# Questions to put to a two-helix binder on a bacterial cytosolic protein

Picture the patch of target that the binder covers. Strands lie side by side, with greasy side chains in the middle and acidic ones scattered among them. Loops border the patch, and a helix near the start of the chain lies at one side. The target is a cytosolic protein from *Bacillus coahuilensis*, and the binder is a 63-residue minibinder built mainly from two helices. What should such a surface be offered?

Nothing here is measured: structures and outcomes alike are computed, so an experiment could rank these designs differently.

Target sequence: MAFRDMFRRFQQECETSDHHKENTLQTHYYKASVDHVFQSVESLIKANGYTIQTVSKEHGEIMAGKGKVFLVSTILVLRPFEVAVDFKLTTDKGSLTGAYPKLRGEIEEFYKMLDKDLTLVKR

Starting binder sequence: NILEDRIKSNIKQIKKMIKDIKDIDDDDDDDDDKKKKKIKQLMKTISAFISTIAKIINKYYLP

Backbone model:
Amino acid sequence: MAFRDMFRRFQQECETSDHHKENTLQTHYYKASVDHVFQSVESLIKANGYTIQTVSKEHGEIMAGKGKVFLVSTILVLRPFEVAVDFKLTTDKGSLTGAYPKLRGEIEEFYKMLDKDLTLVKR
Amino acid sequence: NILEDRIKSNIKQIKKMIKDIKDIDDDDDDDDDKKKKKIKQLMKTISAFISTIAKIINKYYLP
């Protein structure tokens, strides 16, 4: 067991990015209108038990909470019908077995649900 | 351009949240635990807006 892998397990935040080392955490891009993407992301967040705090098309963000978990989704229109969706989850609550795997699993499920509703272009 | 406008808007919100933190810190009616929770939530939101700016820059400048 690599010492660095054990340390990551206890990290209390997990986010996506274009070139993330973990393939399942690489940013998803969708061929859809920005309005459709916002609606889809908002709906999946609610379906997963989160309470929406902010929806801002102007800032390109949706913020939500579920217990000690804070969620941010970043939605960026790169060009017509090419919309990037990123997620960042943060928690105040540590875990005896590590918080990171749960946060990662939630993001993976978010993308799985989005891919069903929207047309994935790349990641 | 649209990306610049979003960066400017996020910066405005960061500035507003910093002011809100100062106002919370000056409020003598709230106990210290309430202040800490409010400030902590604002810091998380600020961090999120900073992360959004970074993602815009990376996607626009480093495609």
């Amino acid at each position: 067991m690599a010492f660095r892998d054990m340390f990551r397990r206890f990290q209390q935040e997990c986010e996506t990015s274009d070139h993330h080392k973990e393939n399942t955490l690489q940013t998803h891009y969708y061929k859809a209108s920005v309005d459709h993407v916002f609606q889809s992301v908002e709906s999946l967040i609610k379906a997963n038990g989160y309470t929406i705090q902010t929806v801002s098309k102007e800032h390109g963000e949706i913020m939500a909470g579920k217990g000690k978990v804070f969620l941010v989704s970043t939605i960026l229109v790169l060009r017509p019908f090419e919309v990037a969706v990123d997620f960042k989850l943060t928690t105040d609550k540590g875990s005896l077995t590590g918080a990171y795997p749960k946060l990662r699993g939630e993001i993976e499920e978010f993308y799985k649900m989005l891919d069903k509703d929207l047309t994935l272009v790349k990641r | 351009n649209i990306l610049e406008d979003r960066i400017k808007s996020n910066i405005k919100q960061i500035k507003k949240m910093i002011k809100d933190i100062k106002d919370i810190d000056d409020d003598d009616d709230d106990d210290d635990d309430k202040k800490k929770k409010k400030i902590k939530q604002l810091m998380k939101t600020i961090s999120a807006f900073i992360s959004t700016i970074a993602k815009i820059i990376n996607k626009y400048y480093l495609p």

In the starting model, helix 2 does most of the work. Its A48 and I56 rest against the target's V72 and L76, while K40, K44 and K59 pair with target acids. Helix 1 adds lighter contacts around the target's H59. This is the first template, and each design below is compared with the best so far.

## N10Q, Q13N, F49L, K59Q

Q: N10 and Q13 sit on helix 1, F49 and K59 on helix 2. What happens when N10Q, Q13N, F49L and K59Q arrive together?

A: The design scores below the template, which stays. In the template, N10, Q13 and F49 all touch the target's H59, and F49 also reaches E61 and M63. K59 forms salt bridges with D18 and D86 while lying along Y29, L76, L78 and A84. The variant's own placement is too uncertain to read. One likely factor is that glutamine has no charge with which to replace those salt bridges, but four substitutions share the result.

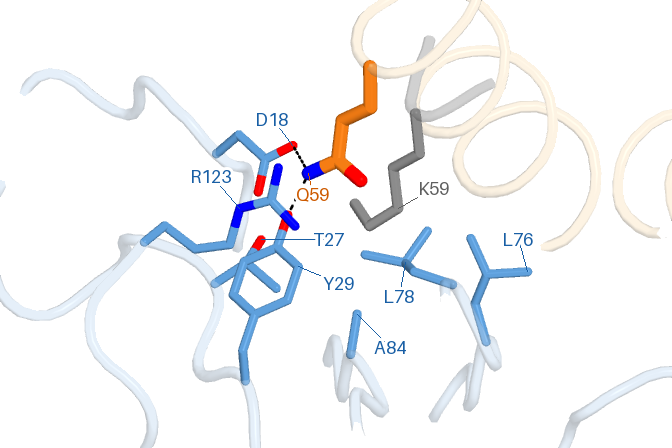
Close-up of K59Q, with the old side chain gray, the new one orange, and target residues including D18, Y29, L76 and L78 blue. The close-ups each come from a single predicted structure, whose polar contacts are dashed; the text counts only contacts that most of the models share.

## S9R, Q41S, S47A, K55S

Q: Now one position on helix 1, S9R, and three on helix 2: Q41S, S47A and K55S. Does the surface accept them?

A: This design is predicted to bind more weakly, and the template is kept. S9 hydrogen-bonds to the target's E58 and H59, whereas Q41 and S47 make only slight contact. K55 hydrogen-bonds to the backbone of T16 and lies against T74 and D86. Serine is shorter and uncharged, so it probably cannot cover the same ground as lysine. The model offers no reliable view of the new contacts, and the blame cannot be divided.

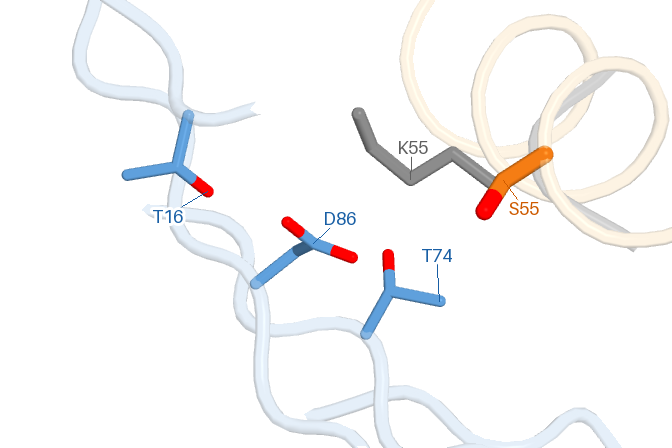
Close-up of K55S, laid onto the earlier design's pose, with the target's T16, T74 and D86.

## T52Y

Q: T52 lies midway along helix 2, facing the strands. What does a large aromatic do there, in T52Y?

A: It is inferior by the score, so T52 remains. Threonine hydrogen-bonds to the target's E61 and T74 and also packs against T74. Tyrosine is much bulkier, and a plausible reading is that it does not fit where threonine did. The prediction for the variant is too unsure to show where the ring goes.

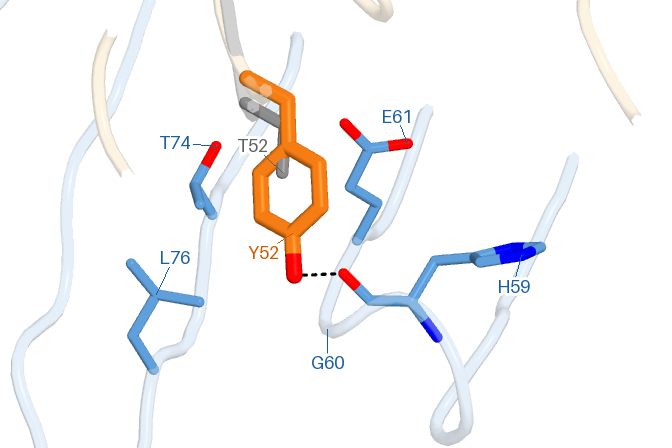
Close-up of T52Y, with the target's H59, E61, T74 and L76 among the residues drawn.

## S47D, N58E

Q: Two helix 2 positions take on negative charge, S47D and N58E. How does a surface with many acids of its own respond?

A: The design scores above the template and replaces it, so D47 and E58 both carry forward. S47 had only grazed the target's K88, while D47 forms a salt bridge with it, a natural match of opposite charges. N58 had no steady contact. E58 touches S17 and D18 and hydrogen-bonds to the backbone of D18, despite lying near the like charges of D18 and D86. Nearby, S51 gains a hydrogen bond to K88 and K59 one to T27. The two substitutions arrive together, so neither can claim the gain.

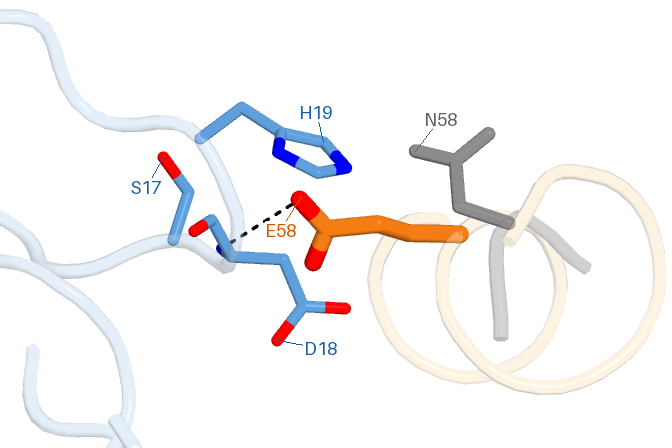
Close-up of N58E, with the target's S17, D18 and H19.

## N10Y, D47S, E58N, P63A

Q: Suppose D47S and E58N restore the earlier residues, while helix 1 takes N10Y and the tail loop takes P63A. Where does that leave the binder?

A: It is expected to be a weaker binder than the template, which holds. D47's salt bridge with the target's K88 and E58's contacts with S17 and D18 are both at stake. N10 only skims H59 and E61, and P63 only skims H19. Serine cannot pair with K88 through charge, which may contribute. No dependable pose emerges, and the design does not separate the effect of the tyrosine from the rest.

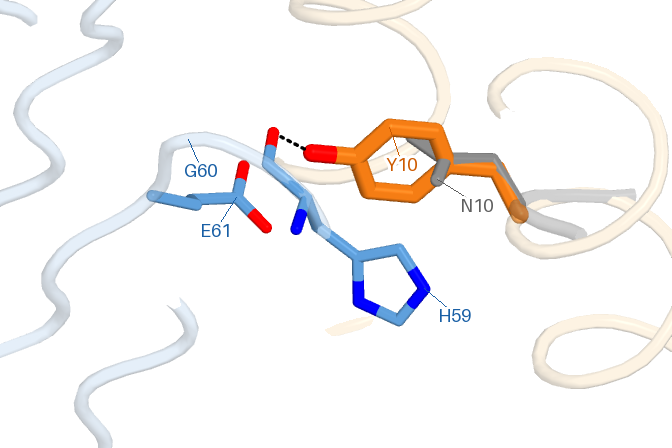
Close-up of N10Y, with the target's H59, G60 and E61.

## K59R

Q: K59, near the end of helix 2, becomes the other common basic residue in K59R. Is positive charge all that matters here?

A: The substitution scores below the template, and K59 stays. Yet R59 keeps the salt bridges with the target's D18 and D86 and the hydrogen bond to T27, and adds one to Y29. What disappears lies partly next door: E58 loses its contact with S17 and its hydrogen bond to the backbone of D18, and S51 loses its bond to K88. Arginine's larger head group may disturb these neighbors, though the contacts do not prove it.

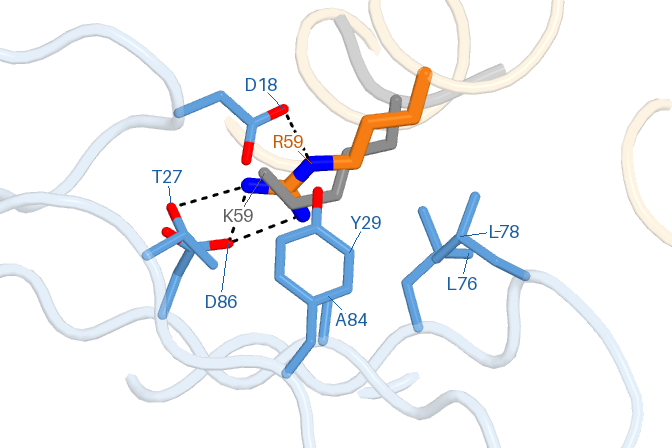
Close-up of K59R, with target residues including D18, T27, Y29 and D86.

## A48S

Q: A48 sits at the center of helix 2's contact face. What does one added hydroxyl do, in A48S?

A: It is predicted to bind more weakly, so alanine is retained. S48 still packs on the target's M63 and V72, and it even gains a hydrogen bond to E61. The extra bond does not rescue the score. Perhaps a polar group is simply less at home beside two nonpolar side chains.

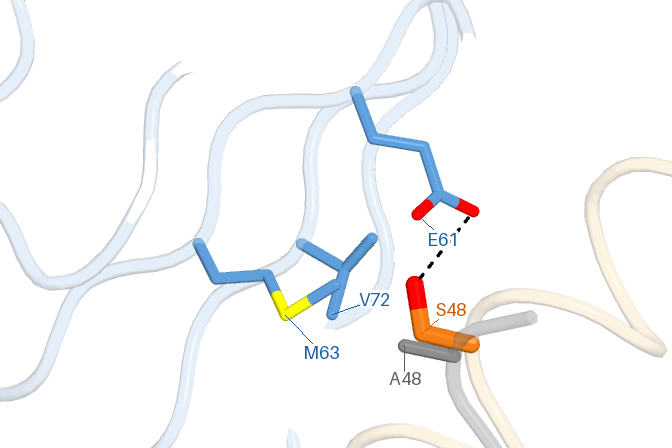
Close-up of A48S, with the target's E61, M63 and V72.

## K40V, Y60R

Q: At opposite ends of helix 2, K40V removes a charge and Y60R adds one. What is the net effect?

A: The design scores level with the template, which is not replaced. K40's salt bridge with the target's D92 is gone, as are Y60's packing on L76 and L78 and its hydrogen bond to the backbone of V77. Elsewhere, R6 gains a hydrogen bond to the backbone of E58, and L62's own backbone forms one with H19. These gains may offset the losses, but with two substitutions at once the contributions stay hidden.

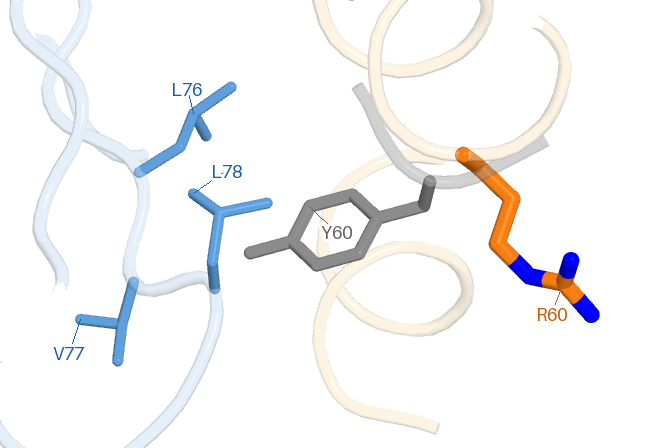
Close-up of Y60R, with the target's L76, V77 and L78.

## K55T

Q: K55 returns, this time alone, as K55T on helix 2. Can a short polar side chain serve?

A: This design is inferior by the score, and lysine stays. K55 hydrogen-bonds to the backbone of the target's T16 and packs on T74 and D86. Threonine is shorter and carries no charge to set against D86, a likely handicap. The variant's pose is not trustworthy enough to say more.

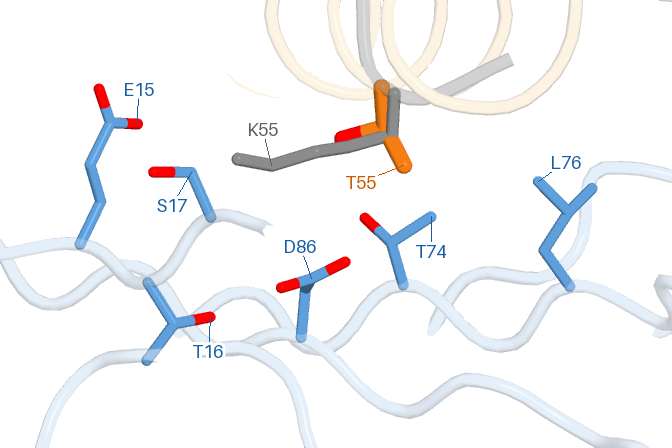
Close-up of K55T, with target residues including E15, T16, T74 and D86.

## I2K, N10L, T45H, Y60F

Q: Helix 1 takes I2K and N10L, and helix 2 takes T45H and Y60F. What does this mixed group bring?

A: It is predicted to bind more tightly than the template, and all four substitutions carry forward. L10 packs on the target's H59, which N10 had only brushed. H45 keeps T45's contact with M63 and adds F70. F60 stays against L78 but gives up contact with L76 and the hydrogen bond to V77's backbone, since phenylalanine has no hydroxyl. K2, like I2, has no steady contact. Greasier contact at position 10 may help, but the group does not reveal which member matters.

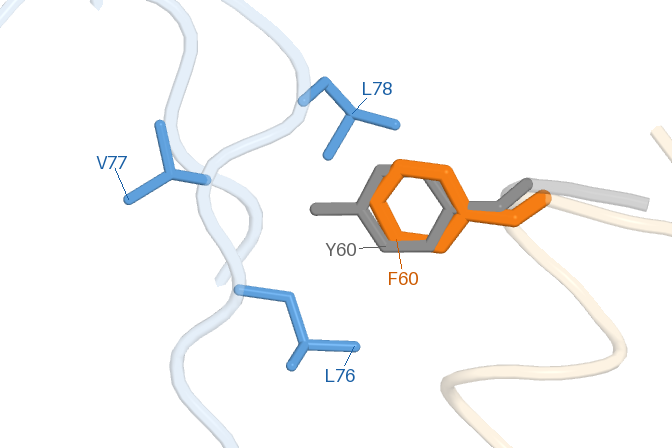
Close-up of Y60F, with the target's L76, V77 and L78.

## L10F, K55Y

Q: Two aromatics come in, L10F on helix 1 and K55Y on helix 2. Does the surface welcome the rings?

A: The design scores far below the template, which remains. L10's packing on the target's H59 is put at risk, along with K55's hydrogen bond to the backbone of T16 and its contacts with T74 and D86. Tyrosine lacks lysine's positive charge beside D86, which may be part of the trouble. The new side chains have no clear placement, and the pair cannot be untangled.

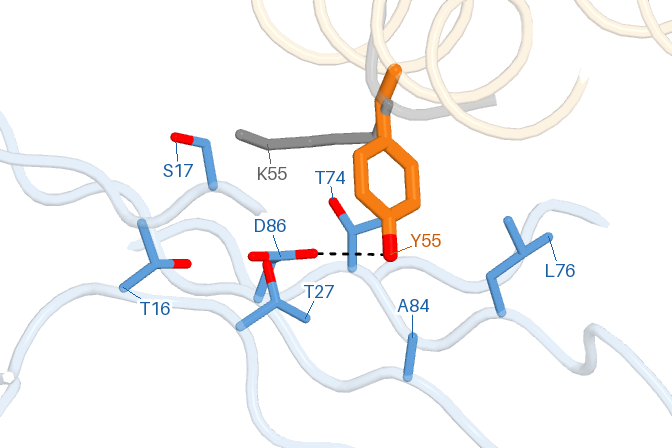
Close-up of K55Y, with target residues including T16, T74, L76 and D86.

## I18K

Q: I18 on helix 1 has a greasy side chain. What if it is charged instead, as in I18K?

A: The score barely moves, and the template is kept. Neither I18 nor K18 has a steady contact with the target, so a neutral result is unsurprising.

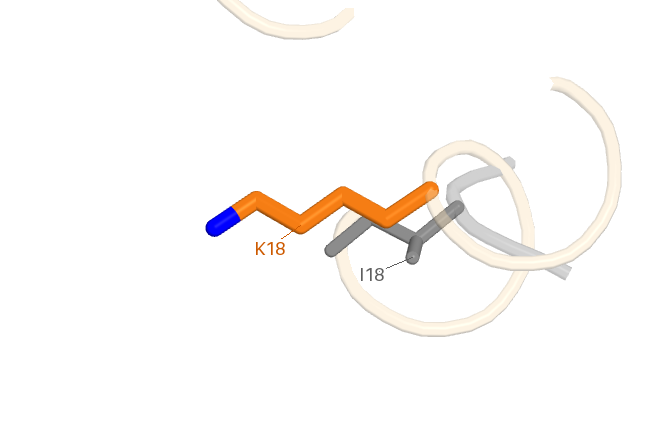
Close-up of I18K, where no target residue is close enough to be drawn.

## F49H

Q: F49 faces the strands from the middle of helix 2. What follows when its ring becomes a polar one, in F49H?

A: The substitution is superior by the score, and by a wide margin, so H49 enters the template. F49 had packed on the target's E61 and M63, while H49 hydrogen-bonds to E61. Histidine can form such a bond with an acid and phenylalanine cannot, which probably favors the exchange. Contacts also appear elsewhere on helix 2: I39 reaches M6, and M43 reaches F3 and M6.

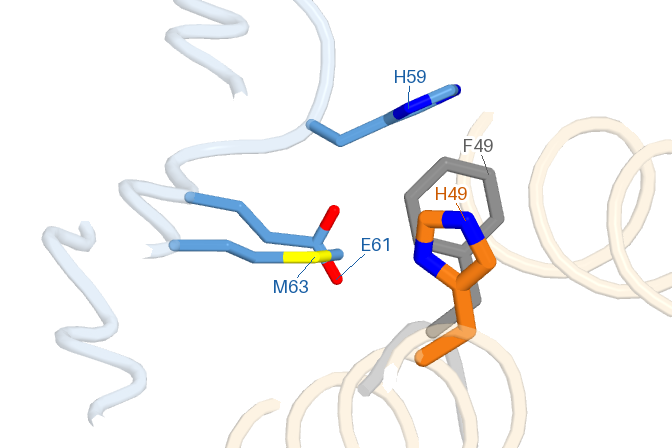
Close-up of F49H, with the target's H59, E61 and M63.

## L10T

Q: L10 on helix 1 is now tested alone, as L10T. Does the leucine earn its place?

A: Threonine is expected to make a weaker binder, so L10 stays. L10 packs on the target's H59, whereas T10 merely grazes H59 and E61. The smaller, more polar side chain probably covers less of the surface. I39's contact with M6 and M43's with F3 vanish as well.

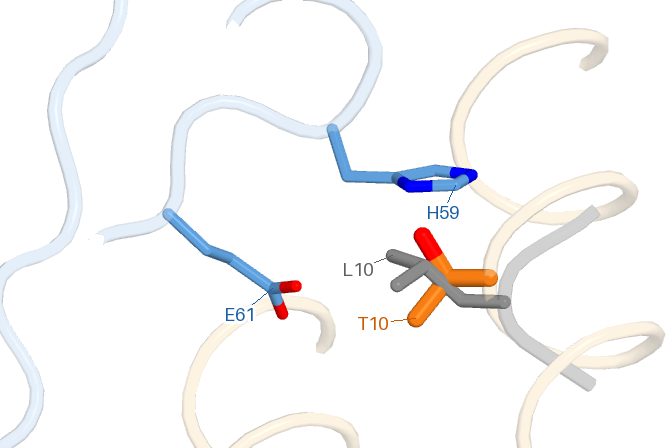
Close-up of L10T, with the target's H59 and E61.

## R6T, Q13D

Q: Helix 1 changes twice, with R6T and Q13D. How much does the binder depend on these positions?

A: The design comes out even with the template, which is retained. T6 still packs on the target's H59 but loses R6's hydrogen bond to the backbone of E58, and position 13 grazes H59 either way. K40 gains contact with D92, while I39 and M43 lose theirs with M6 and F3. The contacts alone do not explain why the score holds steady.

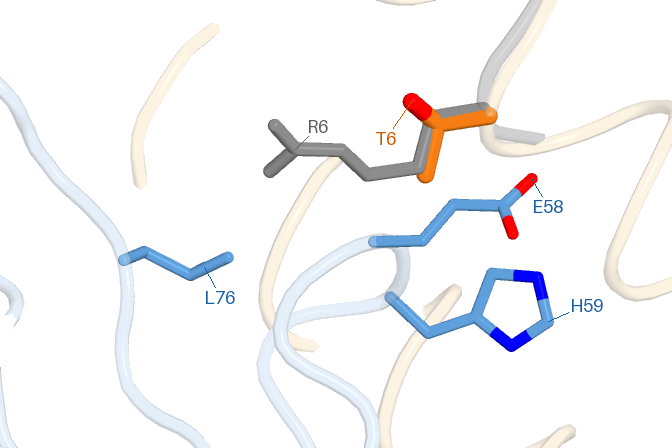
Close-up of R6T, with the target's E58, H59 and L76.

## Q41L, S51M

Q: Two polar residues on helix 2 become greasy, Q41L and S51M. Does extra contact translate into a better score?

A: No real difference appears, and the template stands. M51 reaches the target's V72, T74, D86, F87 and K88, where S51 only grazed K88. L41 touches Q53 as lightly as Q41 did. K55 also gains contacts with E15 and D86. Against this, I39 and M43 lose their contacts with M6 and F3, a trade that may cancel the benefit.

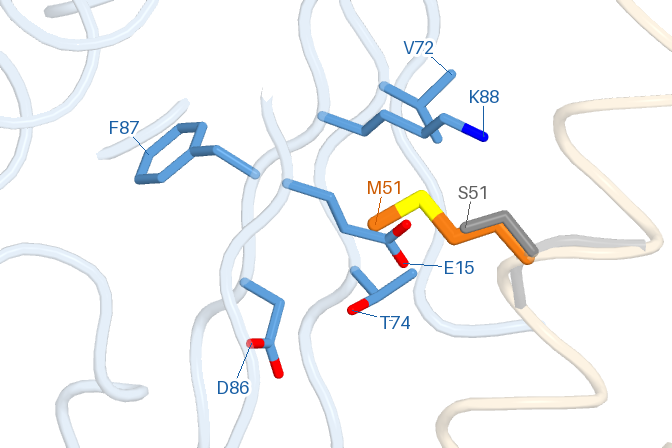
Close-up of S51M, with target residues including V72, T74, D86 and K88.

## The best design overall

The overall best is the design that introduced F49H. It carries I2K, N10L, T45H, S47D, F49H, N58E and Y60F, and it is predicted to bind far more tightly than the start.

Final binder sequence: NKLEDRIKSLIKQIKKMIKDIKDIDDDDDDDDDKKKKKIKQLMKHIDAHISTIAKIIEKFYLP

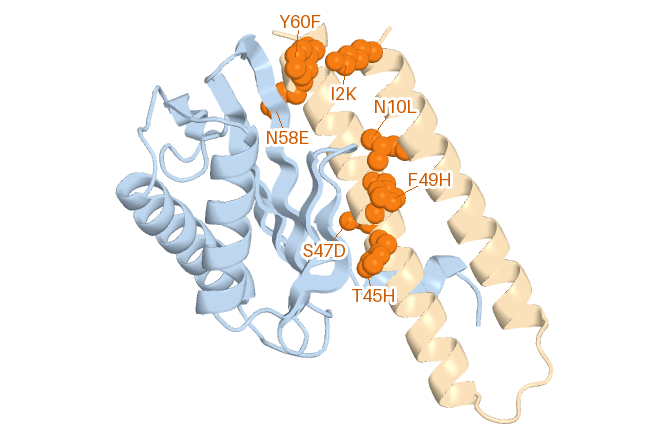
The whole final complex, with the target pale blue, the binder pale orange, and the side chains that differ from the start as orange spheres.

## What this target wants from a binder

The predictions favor a helix 2 that carries most of the interface, with charge and grease each in its place. Position 55 wants lysine, near the target's T16, T74 and D86: threonine alone scores lower, and serine and tyrosine fall within losing groups. Position 59 also favors lysine, near D18 and D86. Arginine alone scores lower even with its salt bridges intact, so charge is not the whole story.

Between them, A48 should stay small and nonpolar beside M63 and V72, and T52 should not become a bulky tyrosine. Position 49 gives the clearest gain, where histidine beside E61 far outscores phenylalanine.

On helix 1, position 10 favors leucine over threonine against H59. Aromatics there appear only in losing groups, so the doubt remains. D47, facing K88, and E58, near D18, improve the score as a pair, and their separate worth is unknown. The same caution covers H45 and F60.

Some positions look tolerant. I18 can change without effect, and paired substitutions at 6 and 13, 40 and 60, or 41 and 51 leave the score level, though opposing effects could hide within a pair. What the predictions advise against is trading away the lysines at 55 and 59, adding polarity at 48 or bulk at 52, and assuming that more contacts always mean a better score.